The starting design is an 85-residue minibinder against a DnaA N-terminal domain-containing protein from Betaproteobacteria.

Target sequence: MQATKKASRTGLSQKRRQMRMRLWPLIEDEHLWLRTKSVGFTTIPRTLPIVNRILDIQAGKGFPVSATYLALWCHVFDEGFIEVRNSRELAYESGFGGPRAEATWKTRMKKLESLGVIQSKPGVHGDYQYILMLNPYQVIEKLYENKPKDFAFQALLSRMLHVGADDIVF

Starting binder: SAKYLAILIVVKVIGAEADKDFEVIDGPNMSTQRIKNRRMFLIRVPKKSKKYIKAAEELAERAKAELEKETGRPAELRIKYYELA

A model of the two together, with the target as the first chain:
Amino acid sequence: MQATKKASRTGLSQKRRQMRMRLWPLIEDEHLWLRTKSVGFTTIPRTLPIVNRILDIQAGKGFPVSATYLALWCHVFDEGFIEVRNSRELAYESGFGGPRAEATWKTRMKKLESLGVIQSKPGVHGDYQYILMLNPYQVIEKLYENKPKDFAFQALLSRMLHVGADDIVF
Amino acid sequence: SAKYLAILIVVKVIGAEADKDFEVIDGPNMSTQRIKNRRMFLIRVPKKSKKYIKAAEELAERAKAELEKETGRPAELRIKYYELA
């Protein structure tokens, strides 16, 4: 089951829609991928690109985790839960191929868990069979505890304000 | 550099429904988001300037009082301080 959340409509959404119609007056709804007509969507925090940059910085050079983390967000169900039925598929979605793809995927999962953005439990099929996705903002604040906030952290704060995310204080 | 702070201020009406409208105003040292039941400010100040830190904290209290007056409901204020690299 895909996680769904209705997009917030604001008073500004009508102005944006009017501008889009002026710029592309001939576009039909069927030319667009709209969640009101299509299935197979998920929700992600609008800050995810910056979150991903921070996680890659914290994971260290040569161990990028952002593609793996994005793939996990596309598998989340009910309240942050993922059941991994086929780790080879997730390894491929994470950008890993060849005979070591699953092993590489597991190293990136270990990195994500050590950073604190996920937790895992094994099952009959091995490690990382059950995944819990945690709130990344609390994790990132902890990662920067007693450290100066670099440009990526500052960009995160600015983006959170721009999208109305207040999780870091509430 | 440890020379500056980012001060994140959030004022939120207690028990309010999520707002659908918001406006963002960006300035050189402060960005503001206004949502019907919430106010957010992100302010960059010199770390050692007690004057500017106090001004940000006074803005936070004024924002709380104004939001309570506009809505007729109690609001919660939270402030976070971040040392910038």
């Amino acid at each position: 089951m895909q996680a769904t959340k209705k997009a917030s409509r604001t008073g500004l959404s009508q102005k944006r829609r009017q501008m889009r119609m002026r710029l592309w007056p001939l576009i039909e709804d069927e030319h667009l991928w709209l969640r009101t007509k299509s299935v197979g969507f998920t929700t992600i925090p609008r800050t995810l690109p910056i979150v991903n940059r921070i996680l890659d910085i914290q994971a260290g050079k040569g161990f990028p985790v952002s593609a793996t983390y994005l793939a996990l967000w596309c598998h989340v169900f009910d309240e942050g839960f993922i059941e991994v039925r086929n780790s080879r598929e997730l390894a491929y979605e994470s950008g890993f191929g060849g005979p070591r793809a699953e092993a590489t995927w597991k190293t990136r999962m270990k990195k994500l868990e050590s950073l604190g953005v996920i937790q895992s439990k094994p099952g009959v099929h091995g490690d990382y069979q059950y995944i819990l996705m945690l709130n990344p903002y609390q994790v990132i604040e902890k990662l920067y505890e007693n450290k100066p906030k670099d440009f990526a952290f500052q960009a995160l704060l600015s983006r959170m304000l721009h999208v109305g995310a207040d999780d870091i204080v509430f | 550099s440890a020379k500056y702070l980012a001060i994140l201020i959030v004022v939120k009406v207690i028990g309010a429904e999520a707002d659908k409208d918001f406006e963002v105003i960006d300035g050189p040292n402060m960005s503001t988001q206004r949502i019907k039941n919430r106010r957010m400010f992100l302010i960059r100040v010199p770390k050692k300037s007690k004057k500017y830190i106090k001004a940000a904290e006074e803005l936070a209290e004024r924002a709380k009082a104004e939001l309570e007056k506009e809505t007729g409901r109690p609001a919660e204020l939270r402030i976070k301080y971040y040392e910038l690299a």

All structures and binding outcomes here are computed predictions, not measurements. Residues belong to the binder unless labelled as the target's.

The binder lays its strands across the target's C-terminal helix and tail. S31, Q33, M40 and L42 cover target L157, S158 and L161, while L8, V10 and R78 gather around target V169. K12 and R38 form salt bridges with target D166, and K80 with target E141. E83 and A85 make backbone hydrogen bonds with target K149. This design is the first baseline, and any candidate that surpasses the baseline takes its place.

## Candidate 1

K12→A + D21→I is computed to be unfavorable. Alanine cannot keep K12's salt bridge to target D166, and isoleucine removes a charge beside target T10. Either could matter, but the candidate has no reliable pose to check.

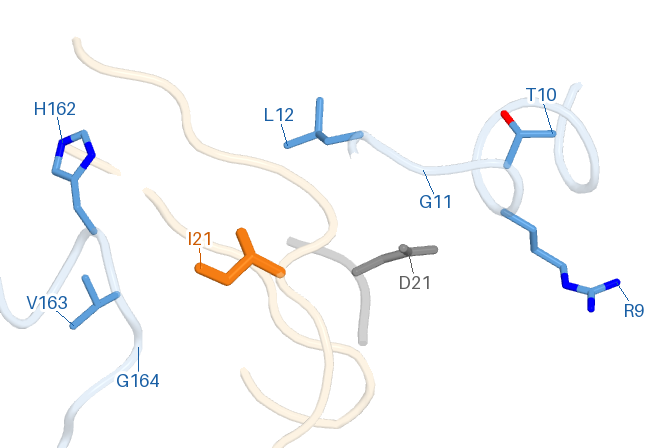
D21→I near target T10, G11 and L12, with the old side chain gray, the new one orange and target residues blue. Each close-up shows one of several predicted models, with close polar atoms joined by dashes; some don't hold up in repeat predictions, and the text doesn't count them.

## Candidate 2

With R78→W + K80→V, predicted affinity decreases sharply. In the baseline, R78 and K80 hydrogen-bond to the backbone of target V169 and I168, respectively, and K80 pairs with target E141. The new pose is uncertain, but hydrophobic side chains probably forfeit these links.

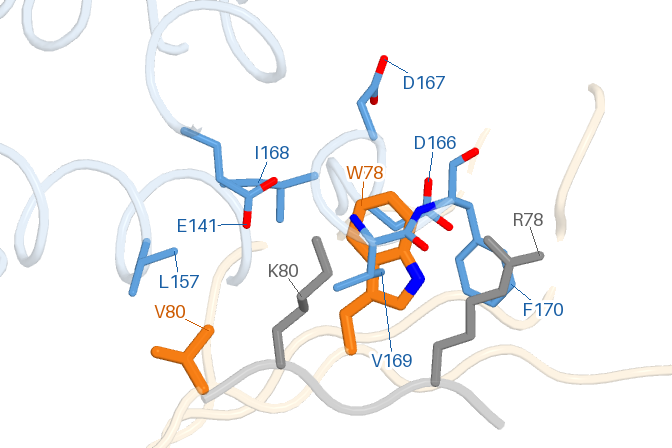
R78→W + K80→V, overlaid on the earlier pose, near target E141, I168 and V169.

## Candidate 3

S31→E + Q33→V is inferior by the score. E31 gains hydrogen bonds to target S158 and H162, while V33 still touches target L161 but loses glutamine's bond to its backbone. The added bonds apparently do not offset the pair's costs.

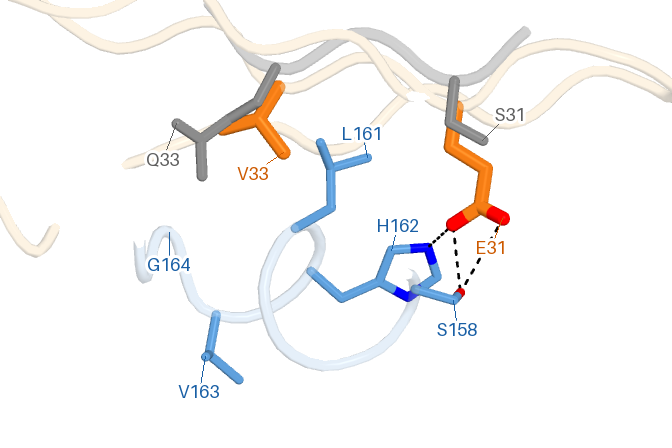
S31→E + Q33→V beside target S158, L161 and H162.

## Candidate 4

The predicted effect of V10→F + Q33→R + K80→R is strongly negative. V10 ordinarily sits against target D166, V169 and F170. All three replacements add bulk at existing contacts, so crowding is plausible, though no dependable complex emerges to show it.

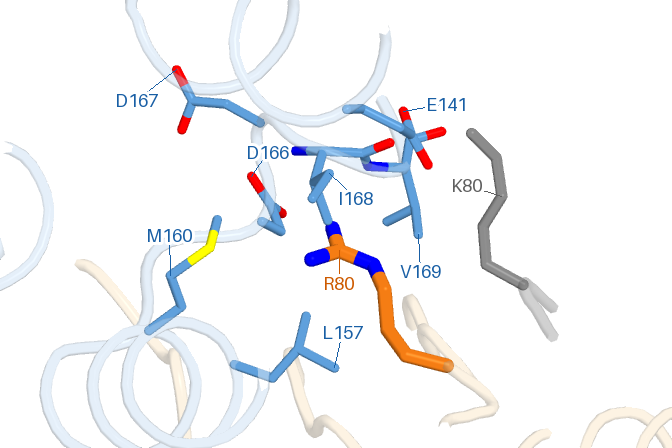
K80→R, overlaid on the earlier pose, near target E141 and I168.

## Candidate 5

Predicted affinity decreases with Q33→R + K80→R + A85→I. Arginine may not reproduce the hydrogen-bond geometry of Q33 or K80, and isoleucine enlarges a residue resting on target P148. The binder's placement is uncertain, leaving the cause open.

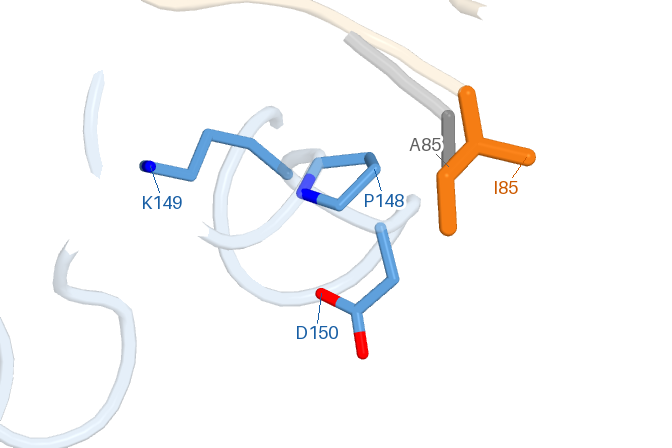
A85→I beside target P148, K149 and D150.

## Candidate 6

K12→G + L42→I + R78→Y is computed to be highly unfavorable. It removes side chains that bond to target D166 and V169, and changes the branching against target L157 and S158. Lost polar anchoring is a possible reason, with no trustworthy pose to confirm it.

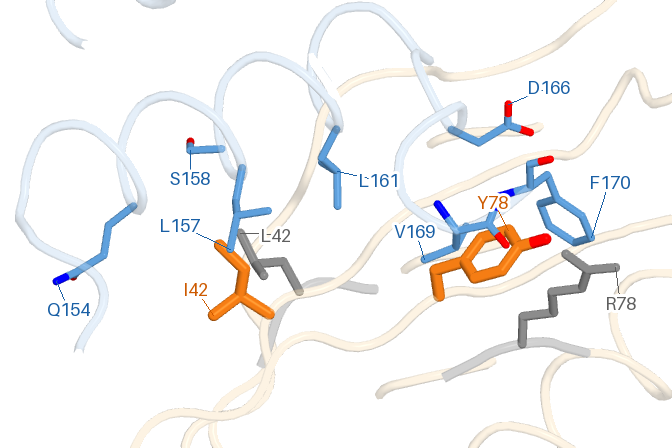
R78→Y + L42→I, overlaid on the earlier pose, near target L157, S158, V169 and F170.

## Candidate 7

R78→V + K80→Y is far inferior by the score. Valine cannot donate arginine's hydrogen bond, and tyrosine cannot form a salt bridge with target E141. These losses may be why the binder finds no convincing placement.

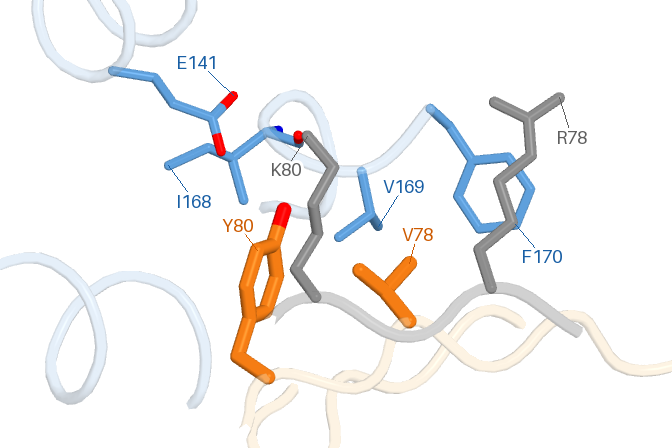
R78→V + K80→Y, overlaid on the earlier pose, near target E141 and V169.

## Candidate 8

With F22→Y + Q33→Y, predicted affinity increases. Y22 rests against target L12, which phenylalanine only grazes. Y33 gives up the backbone bond to target L161 but spans target L161 and G164, where glycine's lack of a side chain may leave room for a flat ring. Either tyrosine could be responsible, and both enter the baseline.

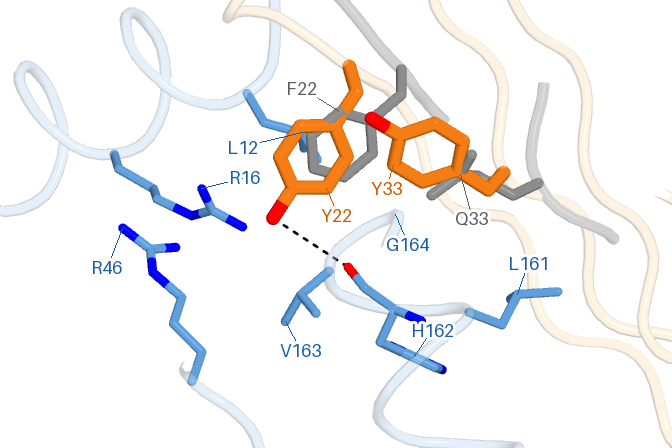
F22→Y + Q33→Y near target L12, L161 and G164.

## Candidate 9

R78→I + K80→I has a strongly negative predicted effect. Isoleucine might seem suited to target V169 and F170, but its side chain cannot bond to the tail's backbone or to target E141. No reliable pose results, suggesting that hydrophobicity alone is insufficient here.

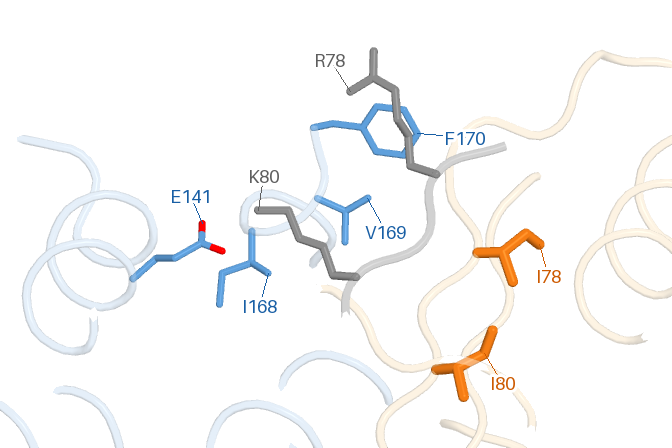
R78→I + K80→I, overlaid on the earlier pose, near target E141, V169 and F170.

## Candidate 10

E23→F + S31→I is computed to be very unfavorable. Position 23 still only brushes target L12. I31 extends from target L161 to target S158 and H162, while L42 exchanges target S158 for target L161. These contacts do not explain so large a decline.

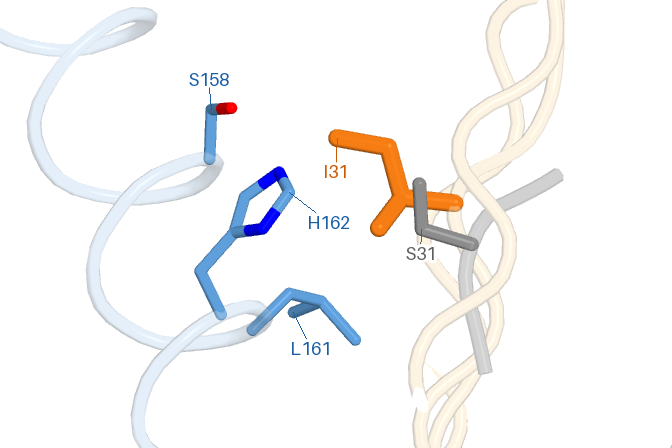
S31→I beside target S158, L161 and H162.

## Candidate 11

For I14→V + A65→K + A85→E, predicted affinity decreases steeply. E85 keeps the backbone bond to target K149 and adds packing against target K149 and D150. Positions 14 and 65 make no lasting target contact before or after, so the interface offers no clear cause.

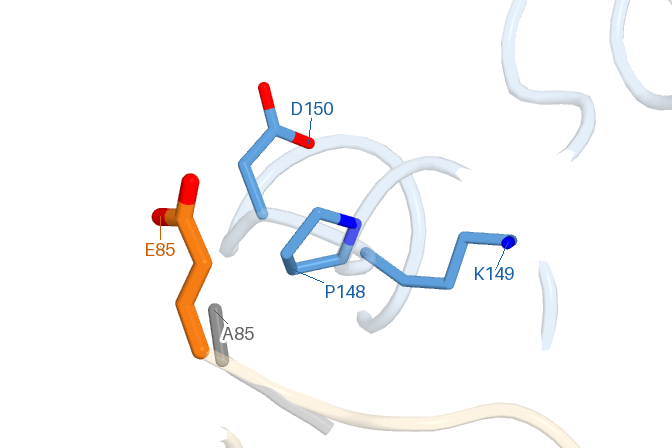
A85→E beside target P148, K149 and D150.

## Candidate 12

The predicted effect of K36→S + R38→Q is positive. Q38 keeps the hydrogen bond to the backbone of target G164 but drops the salt bridge with target D166, which therefore seems dispensable. Position 36 stays off the interface, while Y22 gains a hydrogen bond to target R16, so the benefit may be indirect. Both replacements carry forward.

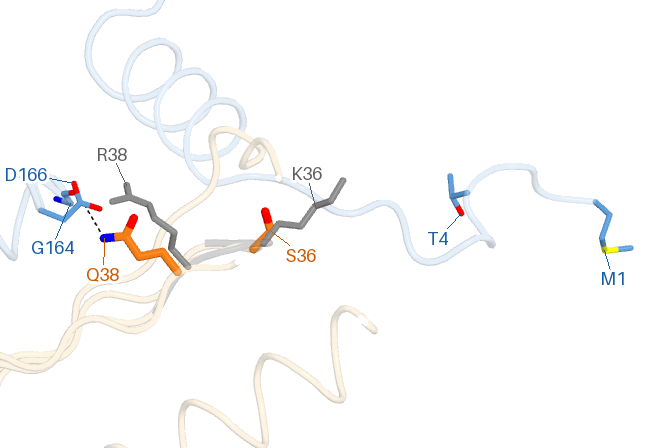
K36→S + R38→Q with target M1, T4, G164 and D166.

## Candidate 13

Y22→F + Y33→Q + Q38→R is inferior to the baseline by the score. F22 loses the bond to target R16 and shifts from target L12 to target H162, V163 and G164. Q33 regains its backbone bond but covers less surface, and R38 still bonds to target G164. The three baseline residues appear useful as a group.

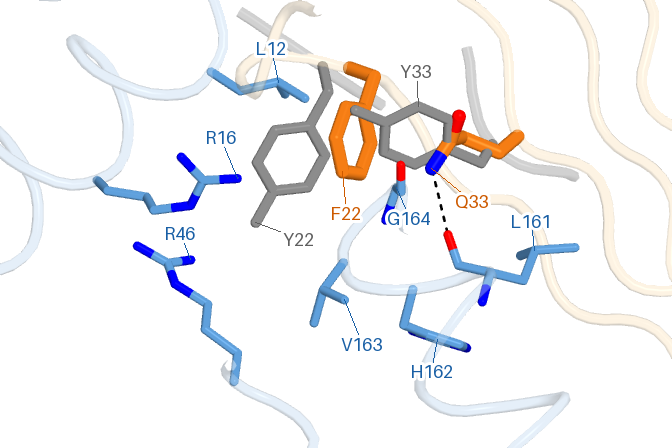
Y22→F + Y33→Q near target L12, R16, L161 and G164.

## Candidate 14

Q38→R + R78→K is computed to be strongly unfavorable. R38 restores the salt bridge with target D166. K78 still lies against target V169 and F170 but loses the backbone hydrogen bond, and Y22 releases target R16. Charge alone may not suffice at position 78, although neither replacement is tested separately.

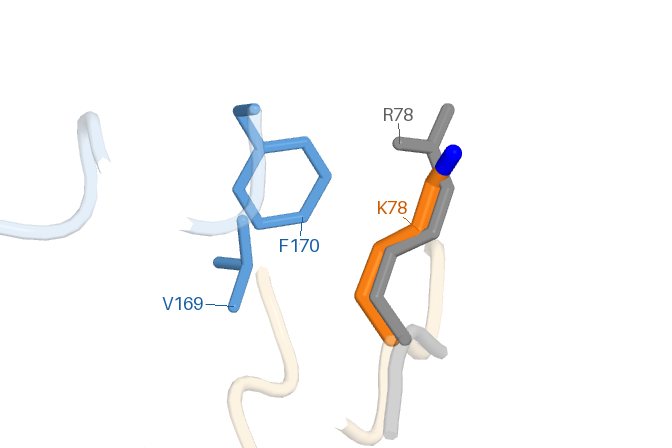
R78→K beside target V169 and F170.

## Candidate 15

I14→V + I35→G + A85→E is superior by the score. E85 again broadens the contact from target P148 to include target K149 and D150. Positions 14 and 35 have no stable target contacts; elsewhere, K12 adds packing against target D166, and Y22 trades target R16 for target V163.

All three replacements join the baseline. The contrast with candidate 11 suggests that A65→K is harmful or I35→G helpful, but the baselines also differ.

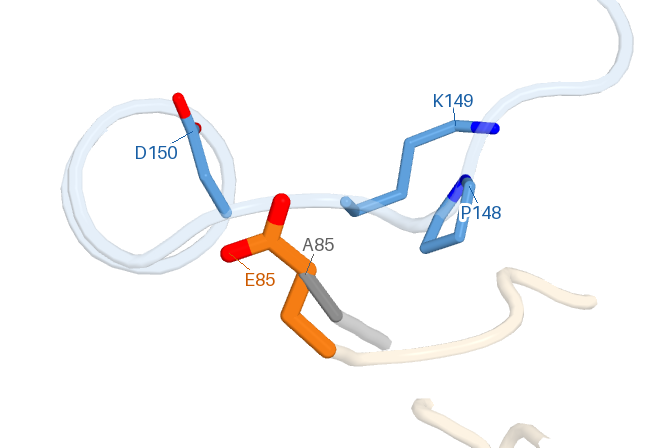
A85→E with target P148, K149 and D150.

## Candidate 16

Predicted affinity decreases with R78→V + E83→W. W83 preserves the main-chain bond to target K149, which needs no particular side chain. V78 still touches target V169 and F170, but both position 78 and K80 lose their hydrogen bonds to the tail's backbone, a likely source of the decline.

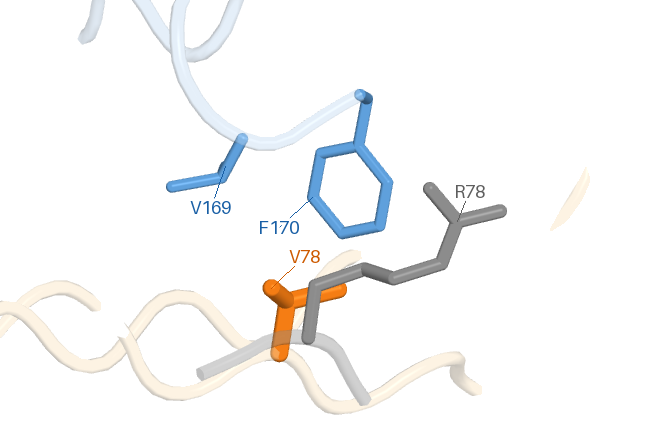
R78→V beside target V169 and F170.

## Candidate 17

Y33→Q + E85→A has a large negative predicted effect. Q33 touches target L161 without reaching target G164 or recovering its hydrogen bond. A85 keeps its backbone bond but packs only against target P148. L8, V10 and K12 also lose contacts with target V169 or F170, suggesting a wider loosening.

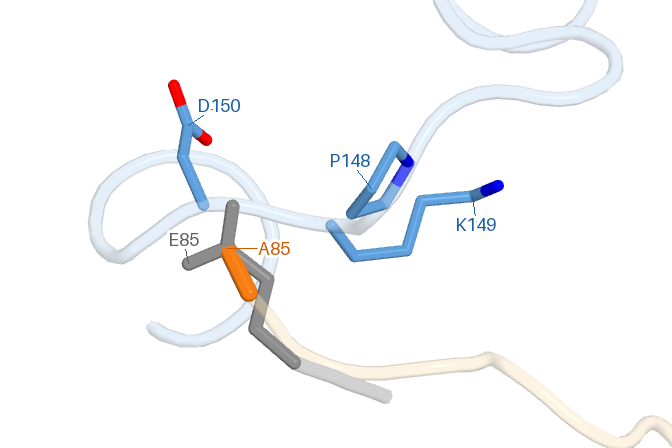
E85→A beside target P148, K149 and D150.

## The final design and what the target wants

Candidate 15 is the best design overall, far superior to the start by the score, and its interface is confidently predicted. It carries I14→V + F22→Y + Q33→Y + I35→G + K36→S + R38→Q + A85→E.

Final binder: SAKYLAILIVVKVVGAEADKDYEVIDGPNMSTYRGSNQRMFLIRVPKKSKKYIKAAEELAERAKAELEKETGRPAELRIKYYELE

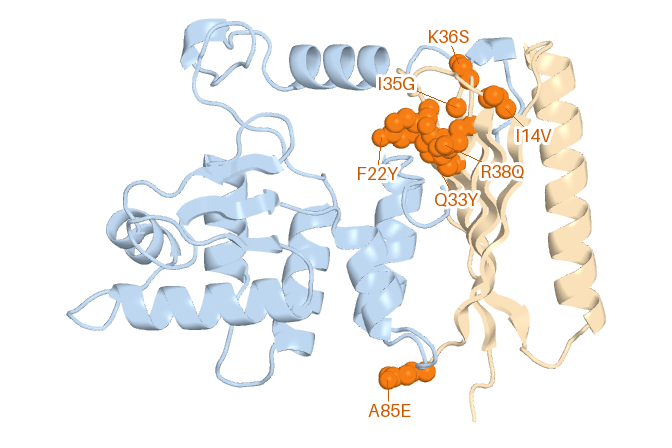
The final complex, with the target pale blue, the binder pale orange and side chains that differ from the start as orange spheres.

The predictions favor long, basic hydrogen-bond donors at the target's tail: R78 for the backbone of target V169, and K80 for target E141 and the backbone of target I168. Around them, aliphatic L8 and V10 meet target V169, K12 pairs with target D166, and Y82 bonds to target E141.

Along the target's helix, they favor hydrophobic cover from Y33, M40 and L42, a small S31, and hydrogen bonds from Y22 and D26 to target H162. Neutral Q38 suffices for the backbone of target G164. At the edges, polar D21 bonds to target L12 and S13, while E83 and E85 pair with the backbone of target K149, with E85 adding packing.

The predictions argue most consistently against replacing R78 or K80, even with another basic residue. More tentatively, they disfavor enlarging S31, shortening K12 or giving up Y33. Every candidate combines replacements, so these single-position preferences remain inferences.